# Substitutions in a nanobody designed against an LppP/LprE lipoprotein

The target was an LppP/LprE lipoprotein from *Corynebacterium humireducens*, possibly a single domain of it. The site consisted of several loops and a helical segment, and the binder was a 121-residue nanobody (VHH).

Target sequence: MRRLLPALALPLLLVACADAEHCGVDTEAAAIHDNIHRVPPPTLEGEGWEYYGHSDYDPCADLSYAVVFVTGSTHAQKQNQIMLFHRGEYLGVGLLAPQVYRHWEGDGQEVHVRLIDYEAMEADGAPNAAAANYEVDLTFRWNGERVEPVGRIPNLGHAE

Starting nanobody: QVQLVESGGGLVQAGGSLRLSCAASGYTSSIYYMGWFRQAPGKEREGVAAMILRDGTTLYADSVKGRFTISRDKGKNTVYLQMDSLKPEDTATYYCAANIARSIGYFRFQWGQGTQVTVSS

This is the structural model for those sequences.
Amino acid sequence: MRRLLPALALPLLLVACADAEHCGVDTEAAAIHDNIHRVPPPTLEGEGWEYYGHSDYDPCADLSYAVVFVTGSTHAQKQNQIMLFHRGEYLGVGLLAPQVYRHWEGDGQEVHVRLIDYEAMEADGAPNAAAANYEVDLTFRWNGERVEPVGRIPNLGHAE
Amino acid sequence: QVQLVESGGGLVQAGGSLRLSCAASGYTSSIYYMGWFRQAPGKEREGVAAMILRDGTTLYADSVKGRFTISRDKGKNTVYLQMDSLKPEDTATYYCAANIARSIGYFRFQWGQGTQVTVSS
Repeated sequence: MRRLLPALALPLLLVACADAEHCGVDTEAAAIHDNIHRVPPPTLEGEGWEYYGHSDYDPCADLSYAVVFVTGSTHAQKQNQIMLFHRGEYLGVGLLAPQVYRHWEGDGQEVHVRLIDYEAMEADGAPNAAAANYEVDLTFRWNGERVEPVGRIPNLGHAE
Repeated sequence: QVQLVESGGGLVQAGGSLRLSCAASGYTSSIYYMGWFRQAPGKEREGVAAMILRDGTTLYADSVKGRFTISRDKGKNTVYLQMDSLKPEDTATYYCAANIARSIGYFRFQWGQGTQVTVSS
């Protein structure tokens, strides 16, 4: 009797069966921690990102987010970034360049954000103290194939 | 202060190629990323391609993936956009732009003057 045929198939079958999903918001999800190193760096050299629990990550959601903040900042306005996920898969960031997002909210299909429009501040000659007057809305939407930004994209922001 | 100067635009037939250049001068160590944007008459400005200069990370609009390539001249602050397999819908004014890093995390922006790309059918 030949004994060589079944050994190569068993590992693949076990991997395929092990991927049962657990639906629901999980702000402690390994997917956030495991992918934070893939977020493009903060604008200040030598800085990194840190996760403080701001997320609606859900492996069953078409779109969910995690917010990460620059480490070591002592200023009132912290640079941050939005990580986006589709059904547990990390997609990348909402906008390539870091921002000062002031609000984030998701419903499993869309992520609504509000961020400071420094482009508009510069055009008006506005001081940094006026930044609260320059918050703008932007929505990231899962369109069935990719993330689509809805609204004007401020601050030279390329959507991924 | 940073200044950006684009060059390389022109008229080309569909299926042809162009290479855009963006030369940065002035206080260029402050540049976080450089990118290309385009705007056709009556349309909103859209991002085309970008590069984070510190680590070479690139991003492309879906409409140009596989056709356009962003690159840089190492040791000079010049960024290129190689545009292959051009289509009439690529007709636009192409702008180079830079995101300027600040010590406190605020952004400043610099735009080039723009260069016209016209793709005839």

All structures, and all judgments of whether binding rose, fell or held, came from computation rather than measurement. Each step was compared with the parent, the best design up to that point. Numbering runs sequentially along each chain rather than following an antibody scheme, and residues belong to the nanobody unless attributed to the target.

## 1. Tyr32 to Met, Tyr106 to Phe

These substitutions were predicted to weaken binding greatly. In the parent, CDR1 Tyr32 hydrogen-bonded to the backbone of target Pro41 and lay against target Thr43, Ala97 and Pro98, while CDR3 Tyr106 contacted target Tyr118 and Asn128. Both hydroxyls and one ring were removed, but the variant could not be docked reliably, leaving the cause unresolved.

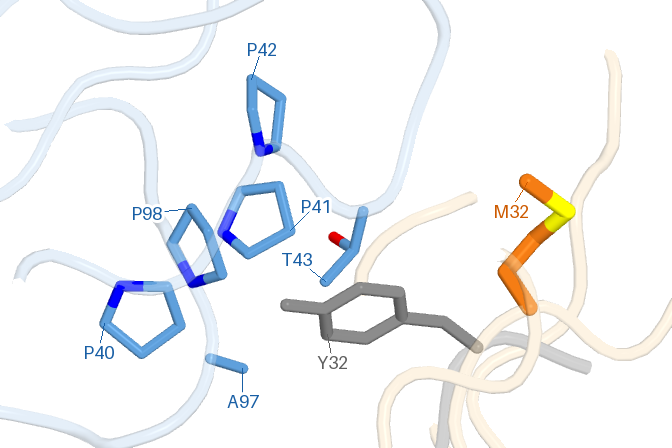
Tyr32 to Met near target Pro41, Thr43, Ala97 and Pro98, with the old side chain gray, the new one orange and target residues blue. These views use one predicted model apiece and draw its polar contacts as dashes; the text follows the consensus of the predictions, so the two can differ.

## 2. Tyr32 to Ser, Arg102 to Tyr, Arg108 to Asn

The modelled interface deteriorated sharply, and no dependable complex emerged. Serine was probably too short to replace Tyr32, and neutral asparagine could not reproduce the salt bridge from Arg108 in CDR3 to target Glu122. Arg102, also in CDR3, had only grazed target Leu44.

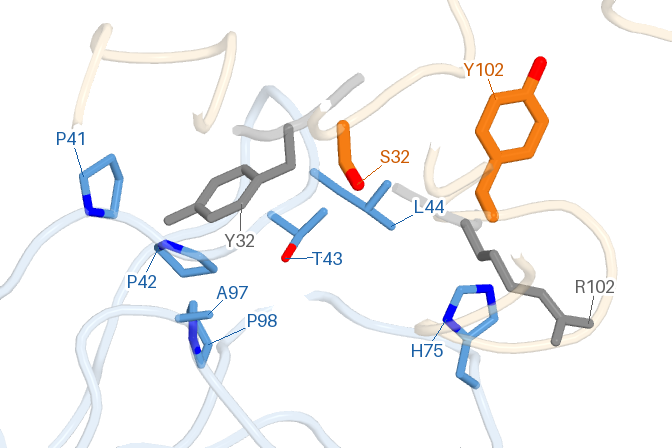
Tyr32 to Ser and Arg102 to Tyr, with target Pro41, Thr43, Leu44 and His75.

## 3. Gly105 to Ser, Tyr106 to Glu

This CDR3 pair was computed to be favorable and was carried forward. Ser105 lightly touched target Gln77 and Tyr118, where glycine had brushed target Gln79. Glu106 gave up the tyrosine's packing, keeping only marginal contact with target Asn128.

Elsewhere, Phe107 gained contact with target Gln79 and framework Lys65 formed a salt bridge with target Glu160, although Arg45 approached the like-charged target Arg152. The benefit may have been indirect, since neither new side chain did much at the interface.

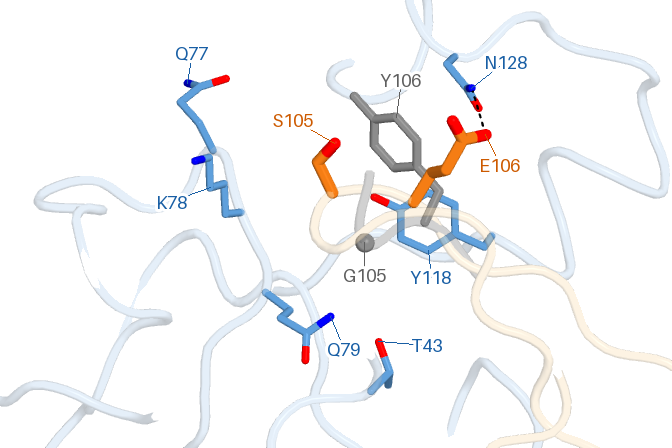
Gly105 to Ser and Tyr106 to Glu, with target Gln77, Gln79, Tyr118 and Asn128.

## 4. Arg54 to Gly

By the model, this CDR2 variant was far less likely to bind. Arg54 had hydrogen-bonded to the backbone of target Pro42 and Thr43 and rested against target Glu45. Glycine made no lasting contact, and the Lys65 salt bridge also disappeared. This single substitution suggested that the target loop needed a side chain able to reach its backbone carbonyls.

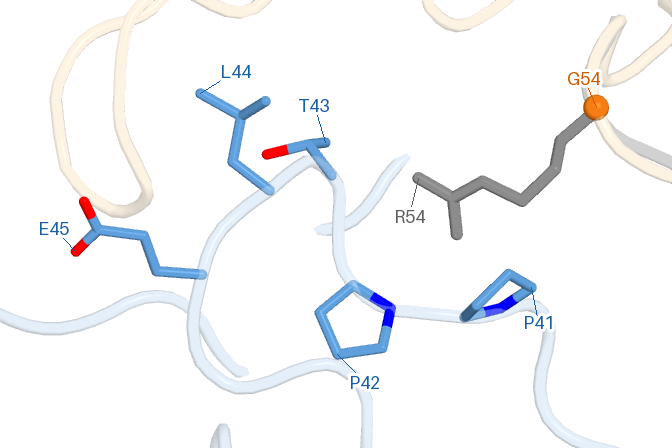
Arg54 to Gly beside target Pro42, Thr43 and Glu45.

## 5. Tyr32 to Val, Arg54 to Tyr, Ser103 to Met

The combination was expected to reduce affinity severely, and its placement on the target was uncertain. It removed both the Tyr32 ring and the Arg54 guanidinium group, which had engaged the same target loop. CDR3 Ser103 had merely skimmed target Thr43 and Leu44, so the other two substitutions seemed likelier causes.

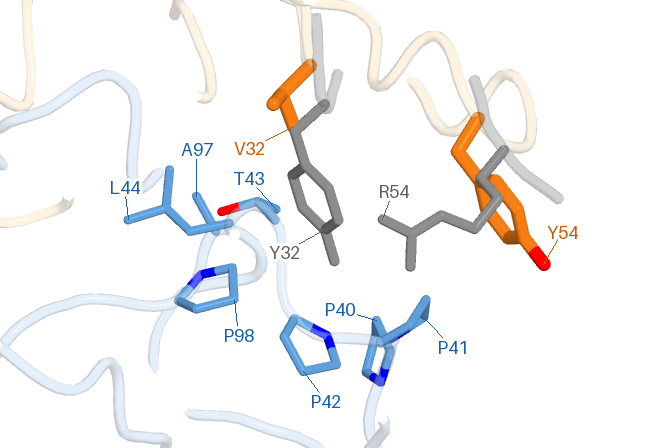
Tyr32 to Val and Arg54 to Tyr, with target Pro41, Pro42, Thr43 and Pro98.

## 6. Tyr32 to Phe, Glu106 to Gln, Phe107 to Leu

Together, these were computed to be strongly unfavorable. Phe32 contacted target Pro42, Thr43 and Pro98 but lacked the hydrogen-bonding hydroxyl. In CDR3, Phe107 had spanned target Gln79, Pro98, Gln99 and Tyr118, whereas leucine reached only the last. The Lys65 salt bridge was also lost. Gln106 packed against target Tyr118 and Asn128 and hydrogen-bonded to the latter, apparently without offsetting these losses.

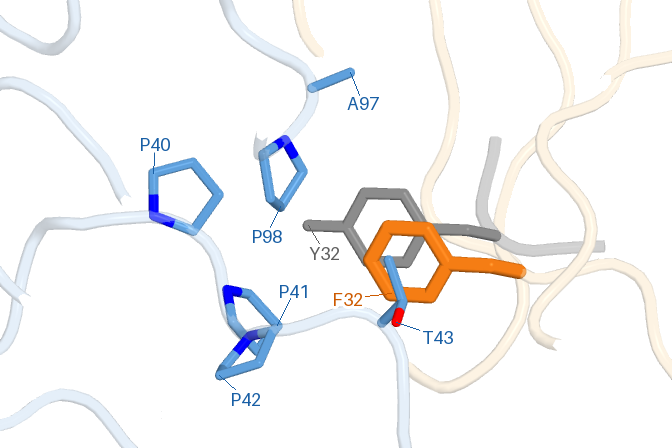
Tyr32 to Phe among target Pro41, Pro42, Thr43 and Pro98.

## 7. Tyr33 to Leu

This CDR1 substitution was predicted to strengthen binding, and the variant became the parent. Tyr33 had contacted target Ala97 and hydrogen-bonded to the backbone of target Leu156. Leu33 instead packed against Leu156, as Ala50 now did in place of target His158, while Phe37 lost that leucine contact. Ile104 reached target Glu47 and Trp111 reached target Glu122.

A compact aliphatic side chain may have suited the target leucine better, since the gain came despite losing both this hydrogen bond and the one from Tyr32 to target Pro41.

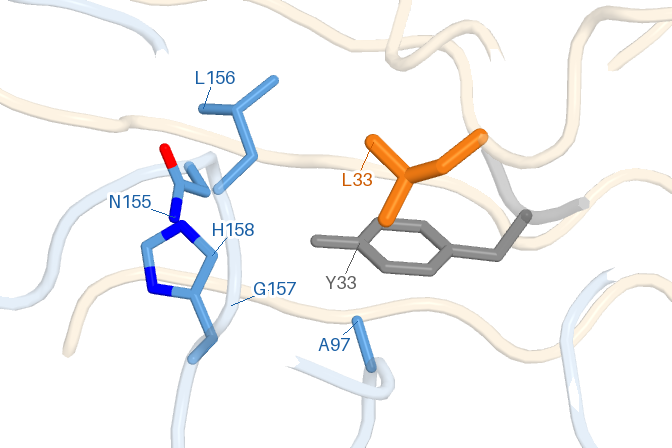
Tyr33 to Leu beside target Ala97, Leu156 and His158.

## 8. Ser29 to Phe, Asn99 to Arg, Arg102 to Asn

The modelled interface improved, and all three substitutions were retained. In CDR3, Asn99 had scarcely reached target Asn155, whereas the longer arginine lay against it and hydrogen-bonded to its backbone and that of target Pro98. Asn102 just touched target His75, and CDR1 position 29 made no persistent contact before or after.

Tyr32 gained a hydrogen bond to target Gln79 and contact with target Leu44. Target Thr43 gained Ile52 as a partner but lost Ala101 and its hydrogen bond from Arg54, and the Ile104 contact with target Glu47 disappeared. Arg99 was a plausible source of the gain but was never introduced alone.

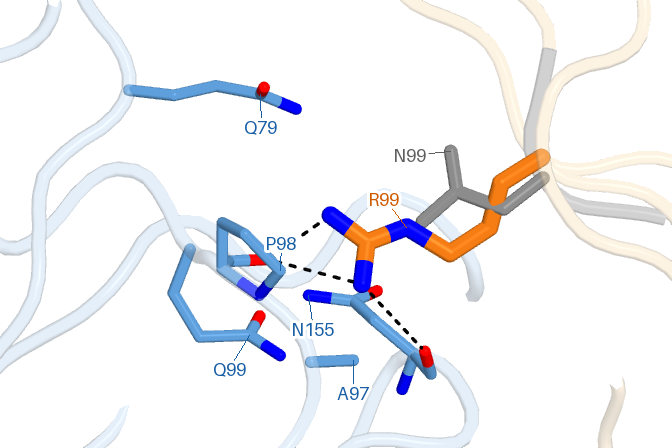
Asn99 to Arg, with target Gln79, Pro98 and Asn155.

## 9. Leu59 to Phe, Ser105 to Phe, Phe107 to Leu

This set was expected to reduce affinity. Phe59 in CDR2 kept the existing contacts with target Leu96 and His158, and Phe105 kept that with target His75. Phe107 had covered target His75, Gln77, Gln79 and Tyr118, but leucine again reached only Tyr118, suggesting that the broad ring mattered. Tyr32 also lost its hydrogen bond, and Glu106 its contact with target Asn128.

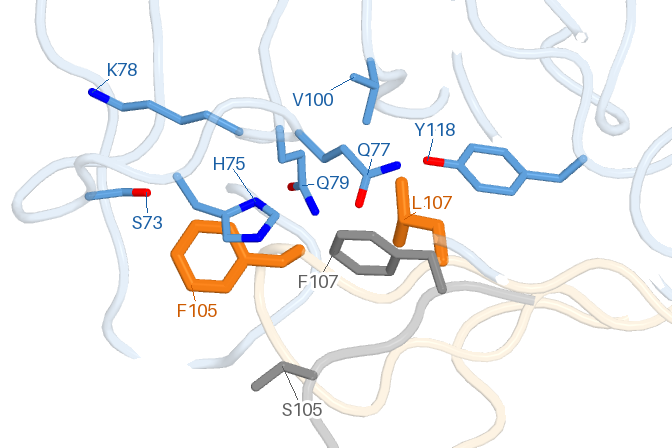
Ser105 to Phe and Phe107 to Leu, with target His75, Gln77, Gln79 and Tyr118.

## 10. Gly35 to Glu, Asn102 to Tyr, Arg108 to Ser

The variant was much less likely to bind, by the model, and had no well-defined position on the target. CDR1 Gly35 had sat at the edge of target Leu156, a hydrophobic neighbor probably ill-suited to a carboxylate. Serine removed the charge that paired with target Glu122, while Tyr102 added bulk where asparagine had brushed target His75.

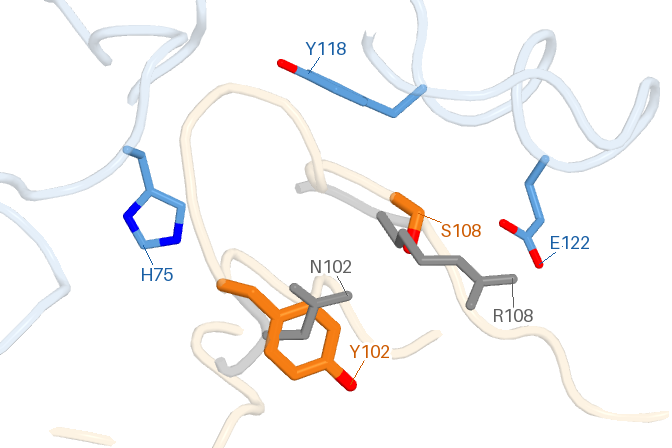
Asn102 to Tyr and Arg108 to Ser, overlaid on the parent's pose, with target His75, Tyr118 and Glu122.

## 11. Gly35 to Phe, Asp55 to Trp

A large weakening of binding was predicted, with no reliable binding geometry. Gly35 had made only glancing contact with target Leu156, as had CDR2 Asp55 with target Pro41. Either large ring might have crowded the interface or disturbed the nanobody itself.

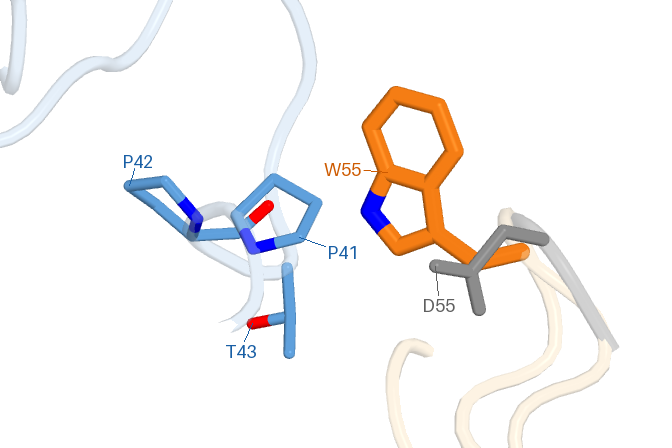
Asp55 to Trp, overlaid on the parent's pose, near target Pro41, Pro42 and Thr43.

## 12. Phe107 to Ser, Phe109 to Tyr

These CDR3 substitutions were computed to be highly unfavorable, and the complex could not be modelled with confidence. Serine removed the ring that had reached from target His75 to Tyr118. Phe109 had nestled among target Tyr118, Glu119, Asn155 and Leu156, where an added hydroxyl may have been hard to accommodate.

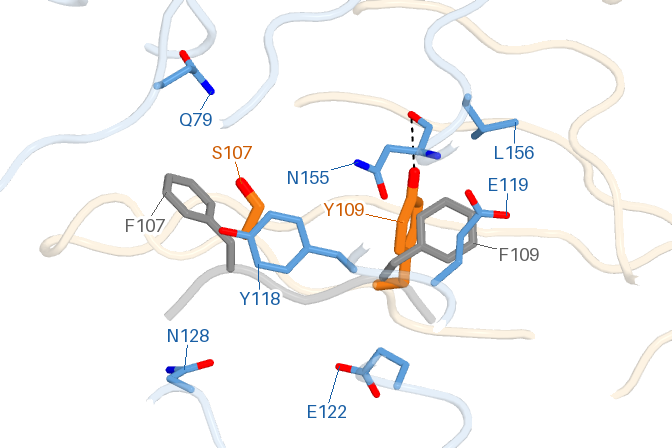
Phe107 to Ser and Phe109 to Tyr, with target Gln79, Tyr118, Glu119 and Leu156.

## 13. Ile52 to Val, Ser105 to Tyr

The modelled interface deteriorated. Shortening Ile52 in CDR2 removed its contact with target Thr43. Tyr105 exchanged target His75 for Lys78 and made a backbone hydrogen bond to target Asn128, but Phe107 lost target His75 and Gln77. The bulkier residue may have displaced its neighbor, although the two substitutions were not separated.

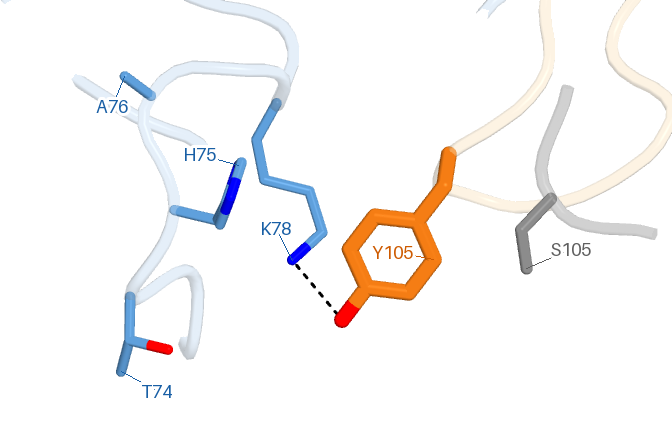
Ser105 to Tyr near target Thr74, His75 and Lys78.

## 14. Arg54 to Asn

This substitution was expected to lower affinity. In this parent, Arg54 hydrogen-bonded to the backbone of target Leu44 and lay along target Glu45. Asparagine bonded to the backbone of target Thr43 instead and missed Glu45. Phe107 gained target Val100, while Gln110 lost a hydrogen bond to target Glu122. As with glycine, the result suggested that arginine's length, and perhaps its charge, suited this loop.

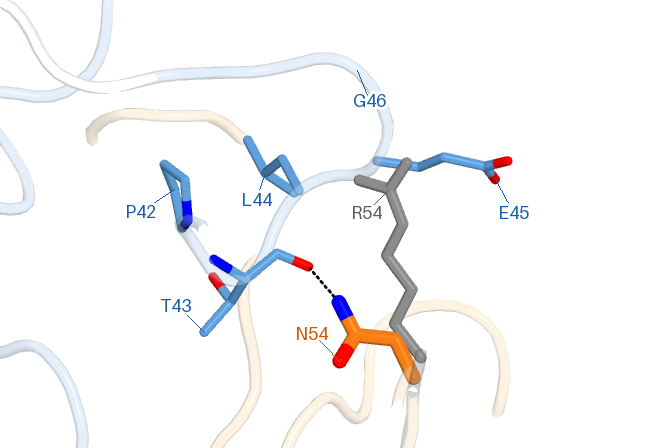
Arg54 to Asn beside target Thr43, Leu44 and Glu45.

## 15. Leu33 to Trp, Leu59 to Ile, Arg108 to Thr

These substitutions were predicted to weaken binding drastically, and no trustworthy pose was obtained. Tryptophan may have been too large beside target Leu156, and isoleucine altered the shape presented to target Leu96 and His158. Threonine could not maintain the salt bridge to target Glu122.

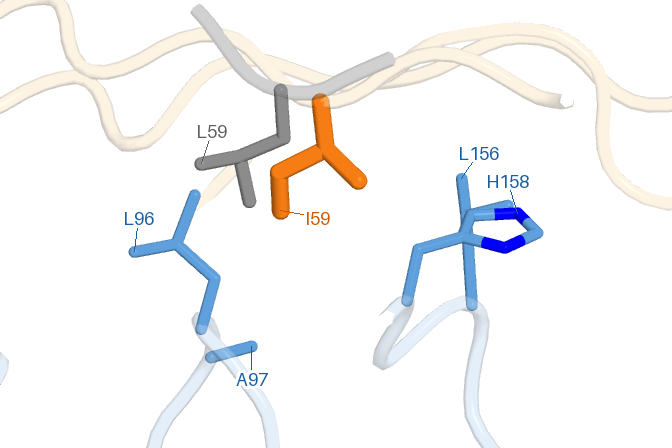
Leu59 to Ile, with target Leu96, Leu156 and His158.

## 16. Ala50 to Pro, Arg99 to Tyr, Ser105 to Arg

By the model, this variant was less likely to bind, and its pose shifted. Pro50 in CDR2 met target Leu96 and His158 instead of Leu156. Tyr99 contacted target Thr43 and Ala97 and kept the backbone hydrogen bond to target Pro98, but lost target Asn155. Arg105 left target His75 and only grazed target Asn128.

Tyr32 traded target Leu44 and Gln79 for Pro41 and Pro98, and Phe37 replaced Leu33 against target Leu156. This partial return to earlier contacts may have undone the previous gains.

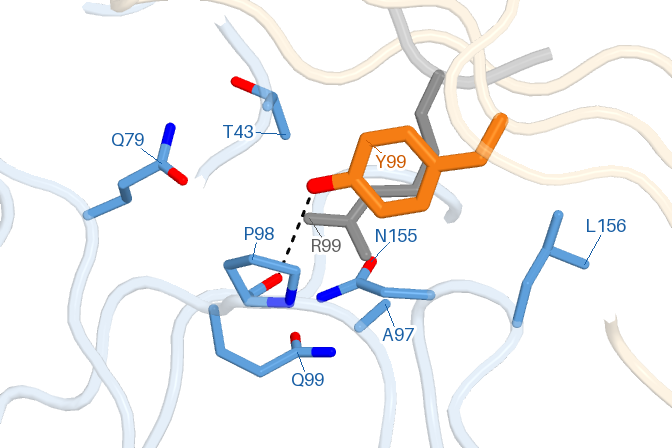
Arg99 to Tyr, with target Thr43, Ala97, Pro98 and Asn155.

## 17. Gly35 to Asp, Ile52 to Thr, Glu106 to Arg

The outcome was computed to be very unfavorable. Glu106 had contacted target Asn128, whereas arginine also reached target Tyr118 and Met121 and hydrogen-bonded to target Asn128 and the Ala126 backbone. However, Asp35 placed a charge near target Leu156 and His158, and Thr52 moved from target Thr43 to Leu96. The pose shifted, separating Leu33 from target Leu156 and Tyr32 from target Leu44 and Gln79. These losses apparently outweighed the local gains.

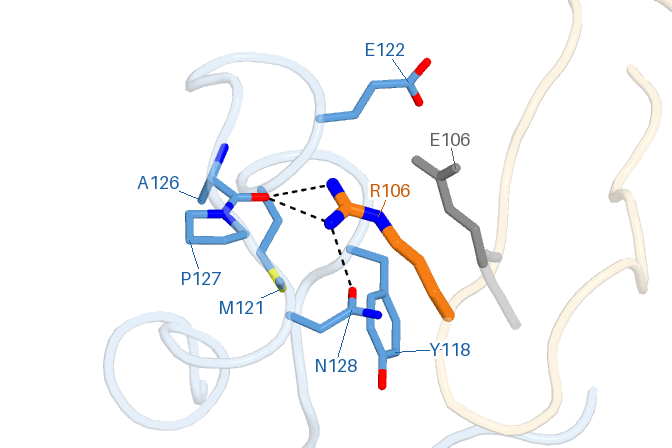
Glu106 to Arg, with the parent overlaid on the new pose, near target Tyr118, Met121, Ala126 and Asn128.

## Final design and interface requirements

The best design came from step 8 and carried Ser29 to Phe, Tyr33 to Leu, Asn99 to Arg, Arg102 to Asn, Gly105 to Ser and Tyr106 to Glu. Its interface was modelled with confidence, and it was predicted to bind far better than the starting nanobody.

Final nanobody: QVQLVESGGGLVQAGGSLRLSCAASGYTFSIYLMGWFRQAPGKEREGVAAMILRDGTTLYADSVKGRFTISRDKGKNTVYLQMDSLKPEDTATYYCAARIANSISEFRFQWGQGTQVTVSS

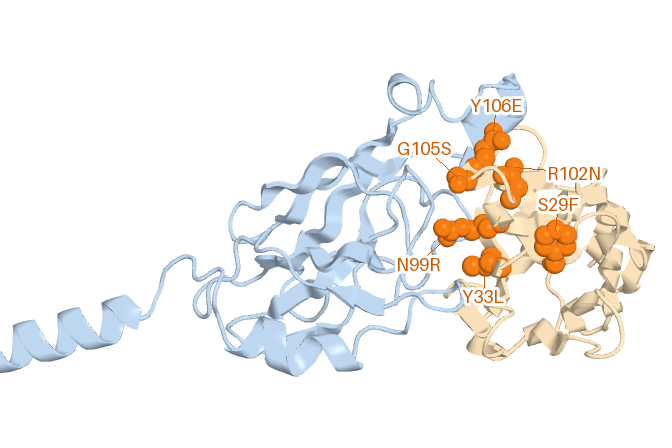
The final complex, with the target pale blue, the nanobody pale orange and side chains differing from the start as orange spheres.

Single substitutions gave the clearest guidance: the predictions favored leucine over tyrosine at position 33, against target Leu156, and arginine over glycine or asparagine at 54, along target Leu44 and Glu45.

Less directly, they favored Tyr32 for packing with a hydrogen bond, Arg99 for reaching the backbone of target Pro98 and Asn155, and phenylalanine at 107 and 109 against target Tyr118. The acidic target helix was met by Arg45 at Glu119 and Arg108 at Glu122. Ile52 and Leu59 supplied aliphatic contacts with target Thr43 and with target Leu96 and His158, respectively.

The predictions disfavored variants with bulky or acidic residues at 35, large residues at 105, smaller residues at 107 or neutral ones at 108, although each was tested only alongside other substitutions. Extra contacts at 106 did not rescue designs that lost packing and hydrogen bonds elsewhere.